Engineer: The target is a thermonuclease family protein from Methylobacteriaceae: GETVPATAVPPPAPPAPIPSNAGPEVRGVPEVVDTGTLTIRGRTVRLLGVVGEGGALARQLARYLRRREVVCSGDTEMRCRLDGDDLAALIVTAGGARATEDAPPDLVEAEDQARAERAGLWQRER

The starting nanobody, numbered sequentially along its chain, is: QVQLVESGGGLVQAGGSLRLSCAASGSLFKHLEVGWYRQAPGKQRELVAAILSDDSRDYADSVKGRFTLSRDNAKNTVYLQMNSLKPEDTAVYYCNVKNFSEYWGQGTQVTVSS

Co-folded model of the target and the binder:
């Protein structure tokens, strides 16, 4: 038979739902506008430090990110992560975009690596 | 440039096995789509097996149940285990990796004698 429902002790109330990153975080499966610009749940997300490329590179990035969630945080320009790795760094390292003139050092290093490996847009460079 | 080194091809009797390996240089291997294509004389290059960006596997119907694709991200290497080989599997096998650009190995010959 059924047991009588417990009435003595409810589970502890959950803690307050406010995470430390409540303000600027954007999460979802992106649509790719170019290799430096995404749309996530209808919001435009510009990748910090990235000069986006359209055309074939944007289509290749869109195919690669299909059905994959990214997590972005920031203000005017955002840092996004794919499976815990920095998305801008992944894109720049693969030769999918250039770093901006004032990009953070990790993106400058990523571009240097892409150039050295002649990746993506660097396949035709000398 | 991403460089690919293929190994493991050769001559084998029908019913036998071979294991192809493809080692990739470069970073971010875990984020690459990786796979194997083959081309027999006079035929178009065809997909054999691939690991897609969402980690799903795609196998040609002609090899399902006989070939197994795996990868070792620590070694930047993809493997194709080929069992129950048939003369129809004779081809040059090419390693393929891609993200925004597509890279091909030089190919390794697999010959299956009857």
């Amino acid at each position: 038979g059924e047991t009588v429902p417990a009435t003595a002790v409810p589970p502890p109330a959950p803690p307050a739902p406010i995470p430390s990153n409540a303000g600027p975080e954007v999460r979802g499966v992106p649509e790719v506008v170019d290799t430096g610009t995404l749309t996530i749940r209808g919001r435009t997300v510009r990748l910090l430090g990235v000069v986006g490329e359209g055309g074939a590179l944007a289509r290749q990035l869109a195919r690669y990110l299909r059905r994959r969630e990214v997590v972005c945080s920031g203000d005017t320009e955002m840092r996004c992560r794919l499976d815990g790795d920095d998305l801008a760094a992944l894109i720049v390292t693969a030769g999918g975009a250039r770093a901006t003139e004032d990009a953070p050092p990790d993106l400058v290093e990523a571009e240097d690596q892409a150039r050295a490996e002649r990746a993506g847009l660097w396949q035709r460079e000398r | 440039q991403v460089q690919l080194v293929e190994s493991g091809g050769g001559l084998v009797q029908a019913g036998g096995s071979l294991r192809l390996s493809c080692a990739a240089s470069g970073s971010l291997f875990k984020h690459l789509e990786v796979g194997w294509y083959r081309q027999a004389p006079g035929k178009q290059r065809e997909l054999v097996a691939a690991i897609l960006s969402d980690d799903s596997r795609d196998y040609a119907d002609s090899v399902k149940g006989r070939f197994t694709l795996s990868r070792d991200n620590a070694k930047n290497t993809v493997y194709l285990q080929m069992n129950s080989l048939k003369p129809e599997d004779t081809a040059v096998y090419y390693c393929n990796v891609k993200n925004f650009s597509e890279y091909w190995g030089q190919g390794t010959q697999v010959t299956v004698s009857s």

Analyst: All structures and outcomes here are model predictions, not experimental measurements.

Engineer: How does Leu32Asn + Asn99Asp + Phe100Gln fare? In the binder, Leu32 grazes target Tyr64 and Asn99 grazes target Gln60 and Ala94. Phe100, in CDR3, nestles against target Gln60, Leu61, Ile91, Ala94 and Gly96, with a backbone hydrogen bond to Gln60.

Analyst: Predicted binding is weaker than for the starting design, and no reliable pose emerges. Glutamine may suit that largely nonpolar pocket poorly, though the other changes could contribute.

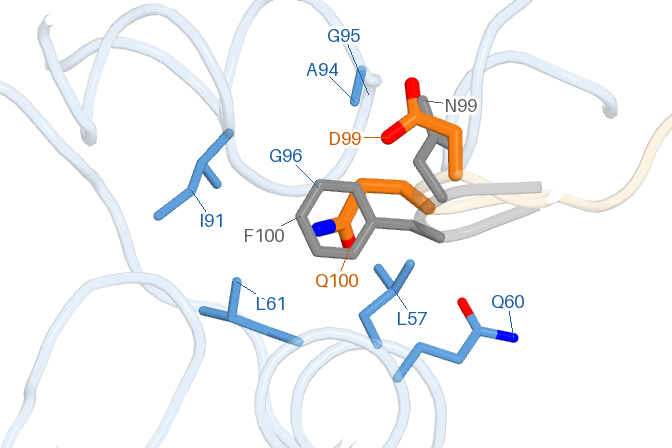
Phe100Gln and Asn99Asp overlaid on the earlier pose near target Leu61, Ile91 and Ala94, with old side chains gray, new ones orange and target residues blue. The close-ups each come from a single predicted structure, whose polar contacts are dashed; the text goes by what most predictions agree on, which may be fewer bonds.

Engineer: What about Gly26Thr + Phe100Ala + Ser101Met? Gly26, in CDR1, brushes target Glu117, while Ser101 hydrogen-bonds to target Gln123 and the Gly120 backbone.

Analyst: The modelled interface deteriorates, leaving the placement uncertain. Alanine probably underfills the pocket, and methionine lacks serine's hydroxyl.

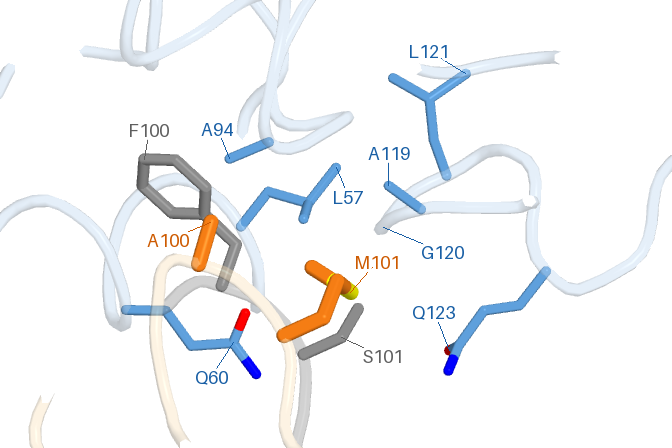
Phe100Ala and Ser101Met overlaid on the earlier pose near target Ala94, Gly120 and Gln123.

Engineer: And Ser27Asn + Leu28Ile + Ser101Leu? In CDR1, Ser27 hydrogen-bonds to target Gln113, and Leu28 rests on target Leu90 and Thr93.

Analyst: This variant scores below the start, with no dependable pose. Replacing both hydrogen-bonding serines is a plausible cause.

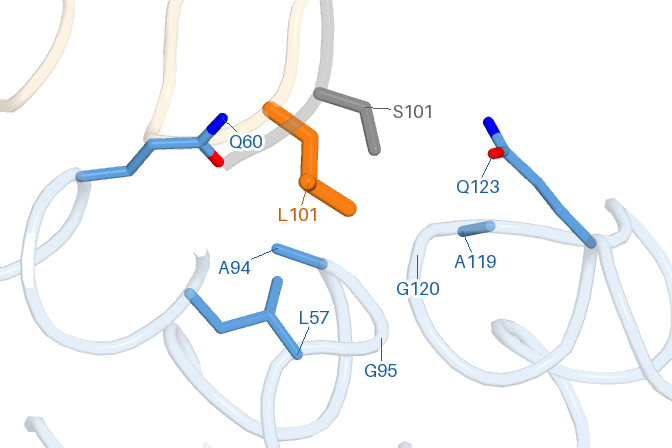
Ser101Leu near target Gly120 and Gln123.

Engineer: Does Phe100His alone differ, putting another ring in the pocket by target Leu61 and Ile91?

Analyst: It is less likely to bind, by the model, which cannot place it confidently. A polar ring seems a poor substitute in these greasy surroundings.

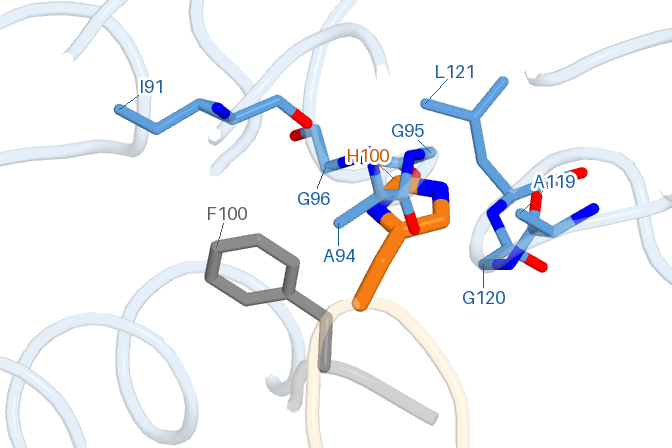
Phe100His overlaid on the earlier pose near target Ile91, Ala94 and Gly96.

Engineer: What does Phe100Glu do in the same pocket?

Analyst: It is predicted to diminish binding, and the pose is unresolved. Burying a charge among nonpolar residues is probably costly.

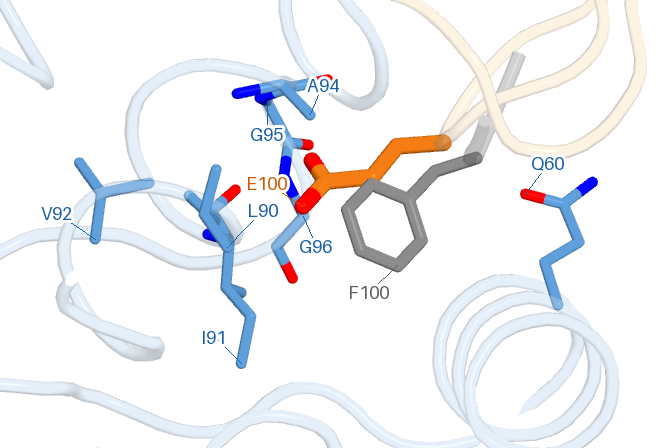
Phe100Glu overlaid on the earlier pose near target Ile91 and Ala94.

Engineer: And Phe100Ile there?

Analyst: Predicted binding is about the same, so the start remains the best design so far. Ile100 contacts target Leu57, Leu61, Ile91, Ala94 and Gly96. Binder Gln1 gains contact with target Arg118, while binder His31 loses a hydrogen bond to target Tyr64. The pocket apparently needs hydrophobic bulk, not necessarily a ring.

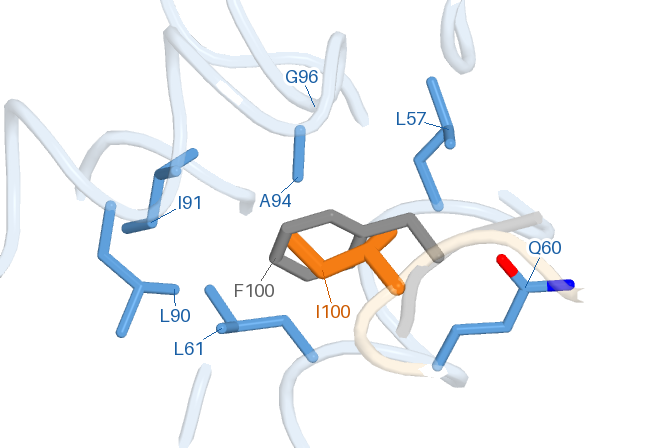
Phe100Ile among target Leu57, Leu61, Ile91 and Ala94.

Engineer: Next is Ser53Asp + Phe100Val + Tyr103Ala. Ser53, in CDR2, lies against target Tyr64, hydrogen-bonds to its backbone, and bonds through its own backbone to target Arg68. Tyr103 skims target Arg118, Ala119, Gly120 and Gln123.

Analyst: The variant scores below the start and has no trustworthy pose. Valine may be too small, or aspartate may disrupt serine's bonding; their effects cannot be separated.

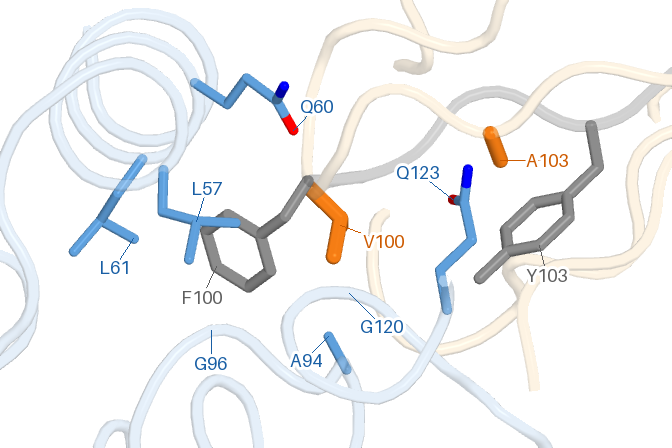
Phe100Val and Tyr103Ala near target Leu61, Ala94 and Gln123.

Engineer: What of Lys30Ala + Ser53Arg + Tyr103Gln? Lys30 forms a salt bridge with target Asp85.

Analyst: Predicted binding weakens, with no settled pose. Alanine cannot keep the bridge, and arginine would bring positive charge toward an arginine-rich stretch of the target. Either could matter.

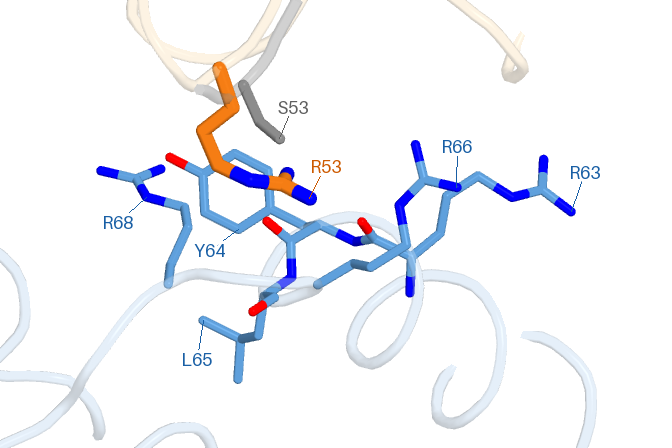
Ser53Arg overlaid on the earlier pose near target Tyr64, Arg66 and Arg68.

Engineer: How about Leu28Pro + Ser101Asn + Tyr103Leu, changing the residues by target Leu90, Gly120 and Gln123?

Analyst: By the model, binding becomes less likely, and the placement is unclear. Proline may distort CDR1, and asparagine may not reproduce serine's bonding geometry.

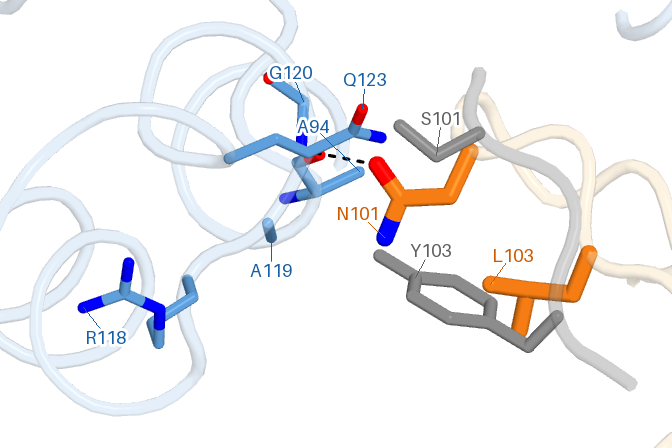
Ser101Asn and Tyr103Leu near target Gly120 and Gln123.

Engineer: And Gly26Asn + Leu32Glu + Asp54Arg? The old residues only brush target Glu117, Tyr64 and Arg67, respectively.

Analyst: The modelled interface deteriorates, without a credible pose. Such light contacts explain little, although Arg54 might be repelled by target Arg67.

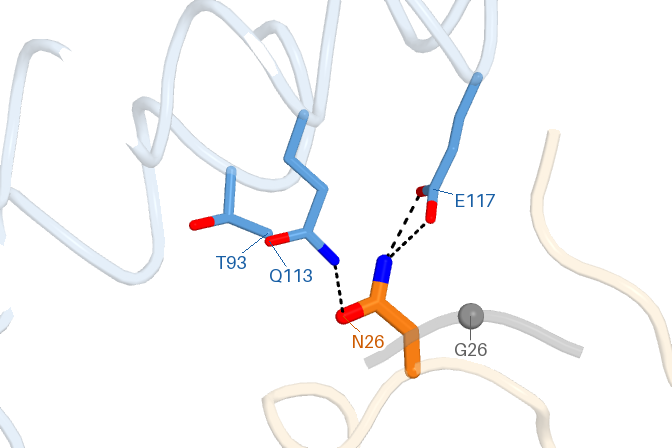
Gly26Asn near target Gln113 and Glu117.

Engineer: What happens with Gly26Tyr + Leu28Ile + Phe100Met, at the positions by target Glu117, Leu90 and the pocket?

Analyst: It scores level with the start, which stays in place. Tyr26 meets target Ala119, Ile28 adds target Ala94, and binder Val2 makes a backbone hydrogen bond with target Glu117. Met100 contacts target Leu57, Leu61, Ala94 and Gly96, again suggesting that a sizeable nonpolar chain can serve.

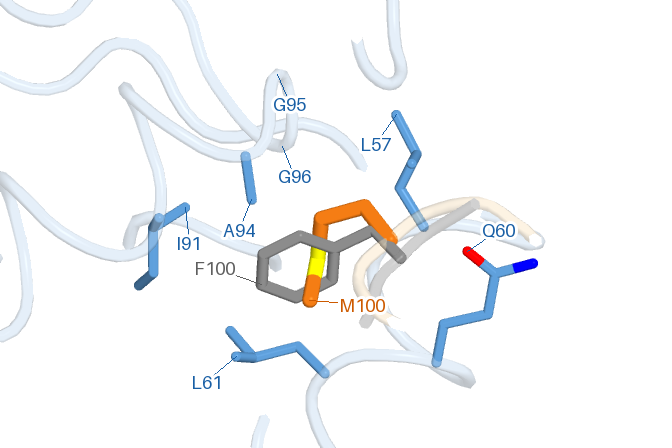
Phe100Met among target Leu57, Leu61 and Ala94.

Engineer: What about Ser56Ile? This CDR2 serine has no lasting contact with the target.

Analyst: Predicted binding is stronger, making this the best design so far. Ile56 makes no lasting contact either, but the pose shifts. Binder Phe29 settles on target Tyr64 and Leu90, and binder Ser27 gains a backbone hydrogen bond to target Glu117. Binder Leu28 leaves target Thr93, and binder His31 loses its contact with target Leu90 and a hydrogen bond to Tyr64. The effect seems indirect, and the contacts don't reveal its cause.

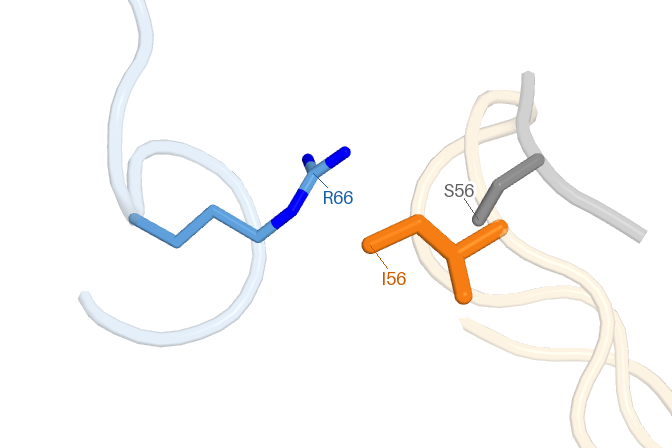
Ser56Ile with target Arg66.

Engineer: With Ile56 carried forward, how does Ser27Asp + Phe100Leu + Glu102Tyr do? Ser27 now hydrogen-bonds to target Gln113 and Glu117, Phe100 fills the pocket, and Glu102 grazes target Gln123.

Analyst: It scores far below the best design so far, with no reliable pose. Aspartate beside target Glu117 may be repelled, so leucine cannot be judged separately.

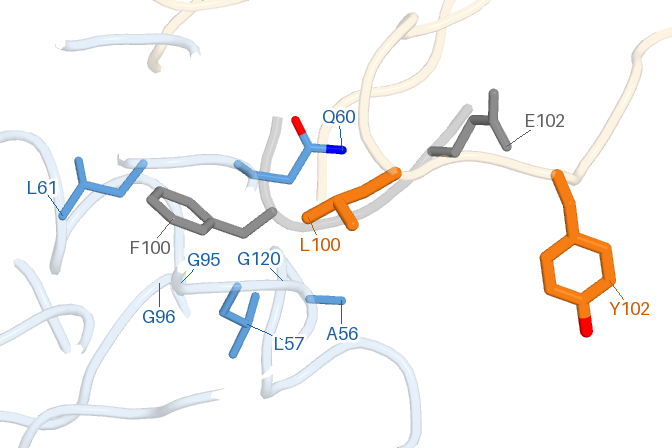
Phe100Leu and Glu102Tyr overlaid on the earlier pose near target Leu57, Leu61 and Gly120.

Engineer: And Leu52Ile + Ile56Pro + Phe100His? Of these residues, only Phe100 steadily touches the target.

Analyst: Predicted binding is much weaker, and the pose is uncertain. That fits histidine's earlier showing in the pocket, though proline could also disturb CDR2.

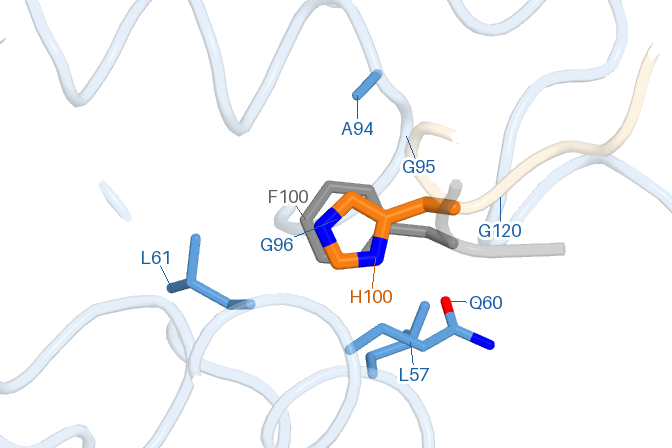
Phe100His near target Leu57, Leu61 and Ala94.

Engineer: What about Phe29Tyr + Ile56Gln + Ser101Lys? Phe29 sits against target Tyr64, Leu90, Ile91 and Ala94. Ile56 makes no steady contact, and Ser101 still bonds to target Gly120 and Gln123.

Analyst: The modelled interface deteriorates sharply, and no convincing pose remains. Possible causes include a hydroxyl pushed into a nonpolar patch and the loss of Ile56 or Ser101.

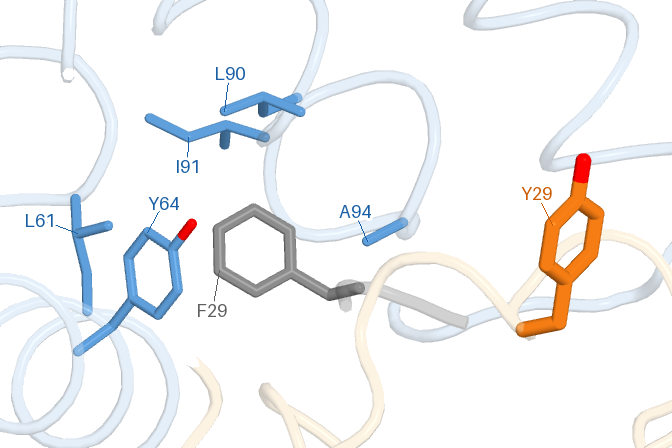
Phe29Tyr overlaid on the earlier pose near target Tyr64, Leu90 and Ile91.

Engineer: How does His31Tyr + Asn99Leu + Phe100Met fare? His31 leans on target Tyr64, Asn99 skims target Gln60 and Ala94, and Phe100 occupies the pocket.

Analyst: It is predicted to boost binding greatly and becomes the best design so far. The pose shifts again. Tyr31 contacts target Asp85 and Leu90, hydrogen-bonding to Asp85 and, through its backbone, to Tyr64. Leu99 covers target Tyr64 and Ala94, with a backbone hydrogen bond to Arg63, while Met100 holds the pocket.

Binder Phe29 withdraws from target Tyr64, Leu90 and Ala94, binder Leu28 meets target Thr93 and Ala94, and binder Gln1 bonds to the target Glu117 backbone. Broader hydrophobic coverage probably helps, but no single change can take the credit.

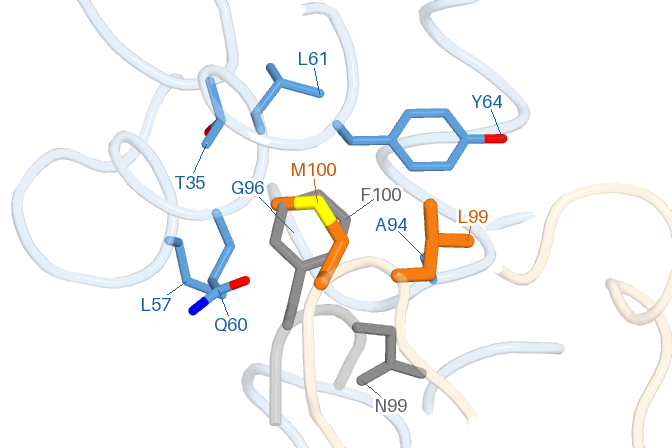
Phe100Met and Asn99Leu near target Leu57, Leu61, Tyr64 and Ala94.

Engineer: Building on that, what does Leu28Met + Leu32Met + Lys98Arg do? Leu28 touches target Thr93 and Ala94, Leu32 has no steady partner, and Lys98 lies against target Arg63.

Analyst: The modelled interface improves, so all three are carried forward. Met28 extends to target Leu90, which may explain the gain. Met32 makes no steady contact, and Arg98 stays against target Arg63 despite their like charges. Binder Tyr31 loses its hydrogen bond to target Asp85, and binder Glu33 stops touching target Tyr64.

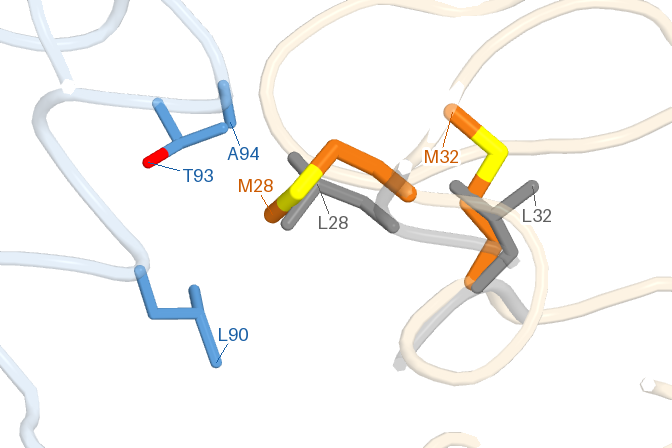
Leu28Met and Leu32Met with target Leu90, Thr93 and Ala94.

Engineer: And Gly26Val + Tyr31Phe + Ser53Arg? Gly26 brushes target Glu117, Tyr31 contacts target Tyr64, Asp85 and Leu90, and Ser53 bonds to target Tyr64 and Arg68.

Analyst: Predicted binding is weaker. Val26 and Phe31 keep their predecessors' contacts. Arg53 trades serine's hydrogen bonds for one to the target Arg66 backbone and sits close to target Arg66, Arg67 and Arg68, making repulsion the likeliest explanation. Binder Asp54 switches its salt bridge from target Arg67 to Arg68, while binder Gln1 and Ser27 lose hydrogen bonds to target Glu117 and Gln113, respectively.

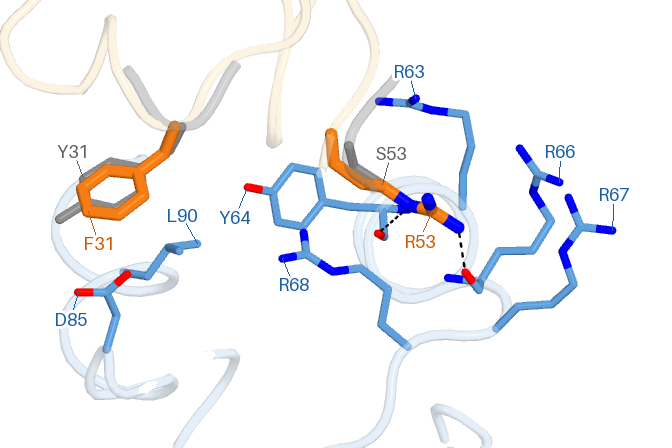
Ser53Arg and Tyr31Phe near target Tyr64, Arg66, Arg67, Arg68 and Asp85.

Engineer: Which design is best overall?

Analyst: The one with Leu28Met + His31Tyr + Leu32Met + Ser56Ile + Lys98Arg + Asn99Leu + Phe100Met. It scores far above the start, with a confidently predicted interface: QVQLVESGGGLVQAGGSLRLSCAASGSMFKYMEVGWYRQAPGKQRELVAAILSDDIRDYADSVKGRFTLSRDNAKNTVYLQMNSLKPEDTAVYYCNVRLMSEYWGQGTQVTVSS

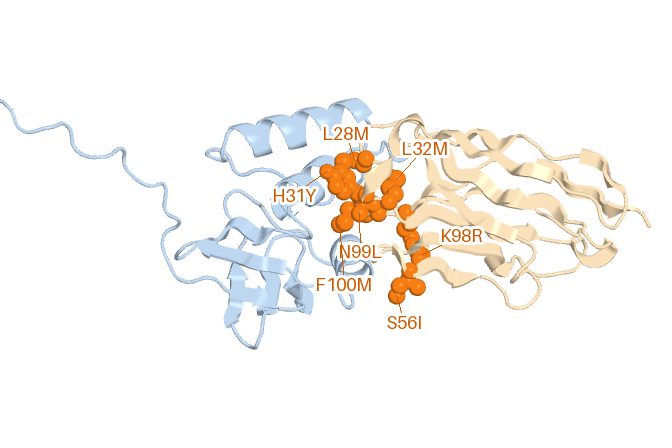
The final complex, with the target pale blue, the binder pale orange and the changed side chains as orange spheres.

Engineer: What does this target want from a binder?

Analyst: The predictions favor hydrophobic coverage of its helices. Binder position 100 takes phenylalanine, isoleucine or methionine by target Leu57, Leu61 and Ala94. Binder Met28, Tyr31 and Leu99 together cover target Tyr64, Leu90, Thr93 and Ala94. Ile56 is favored without a steady contact.

Around that core, the predictions favor small hydrogen-bonding residues: binder Ser27 by target Gln113 and Glu117, and binder Ser53 by target Tyr64 and Arg68. Acidic binder residues Glu33 and Asp54 pair with target Arg63 and Arg67.

They disfavor polar or charged side chains at binder position 100. More tentatively, since these changes only come in combinations, they argue against small residues there, arginine at 53 or 54, aspartate at 27, and replacing Ser101.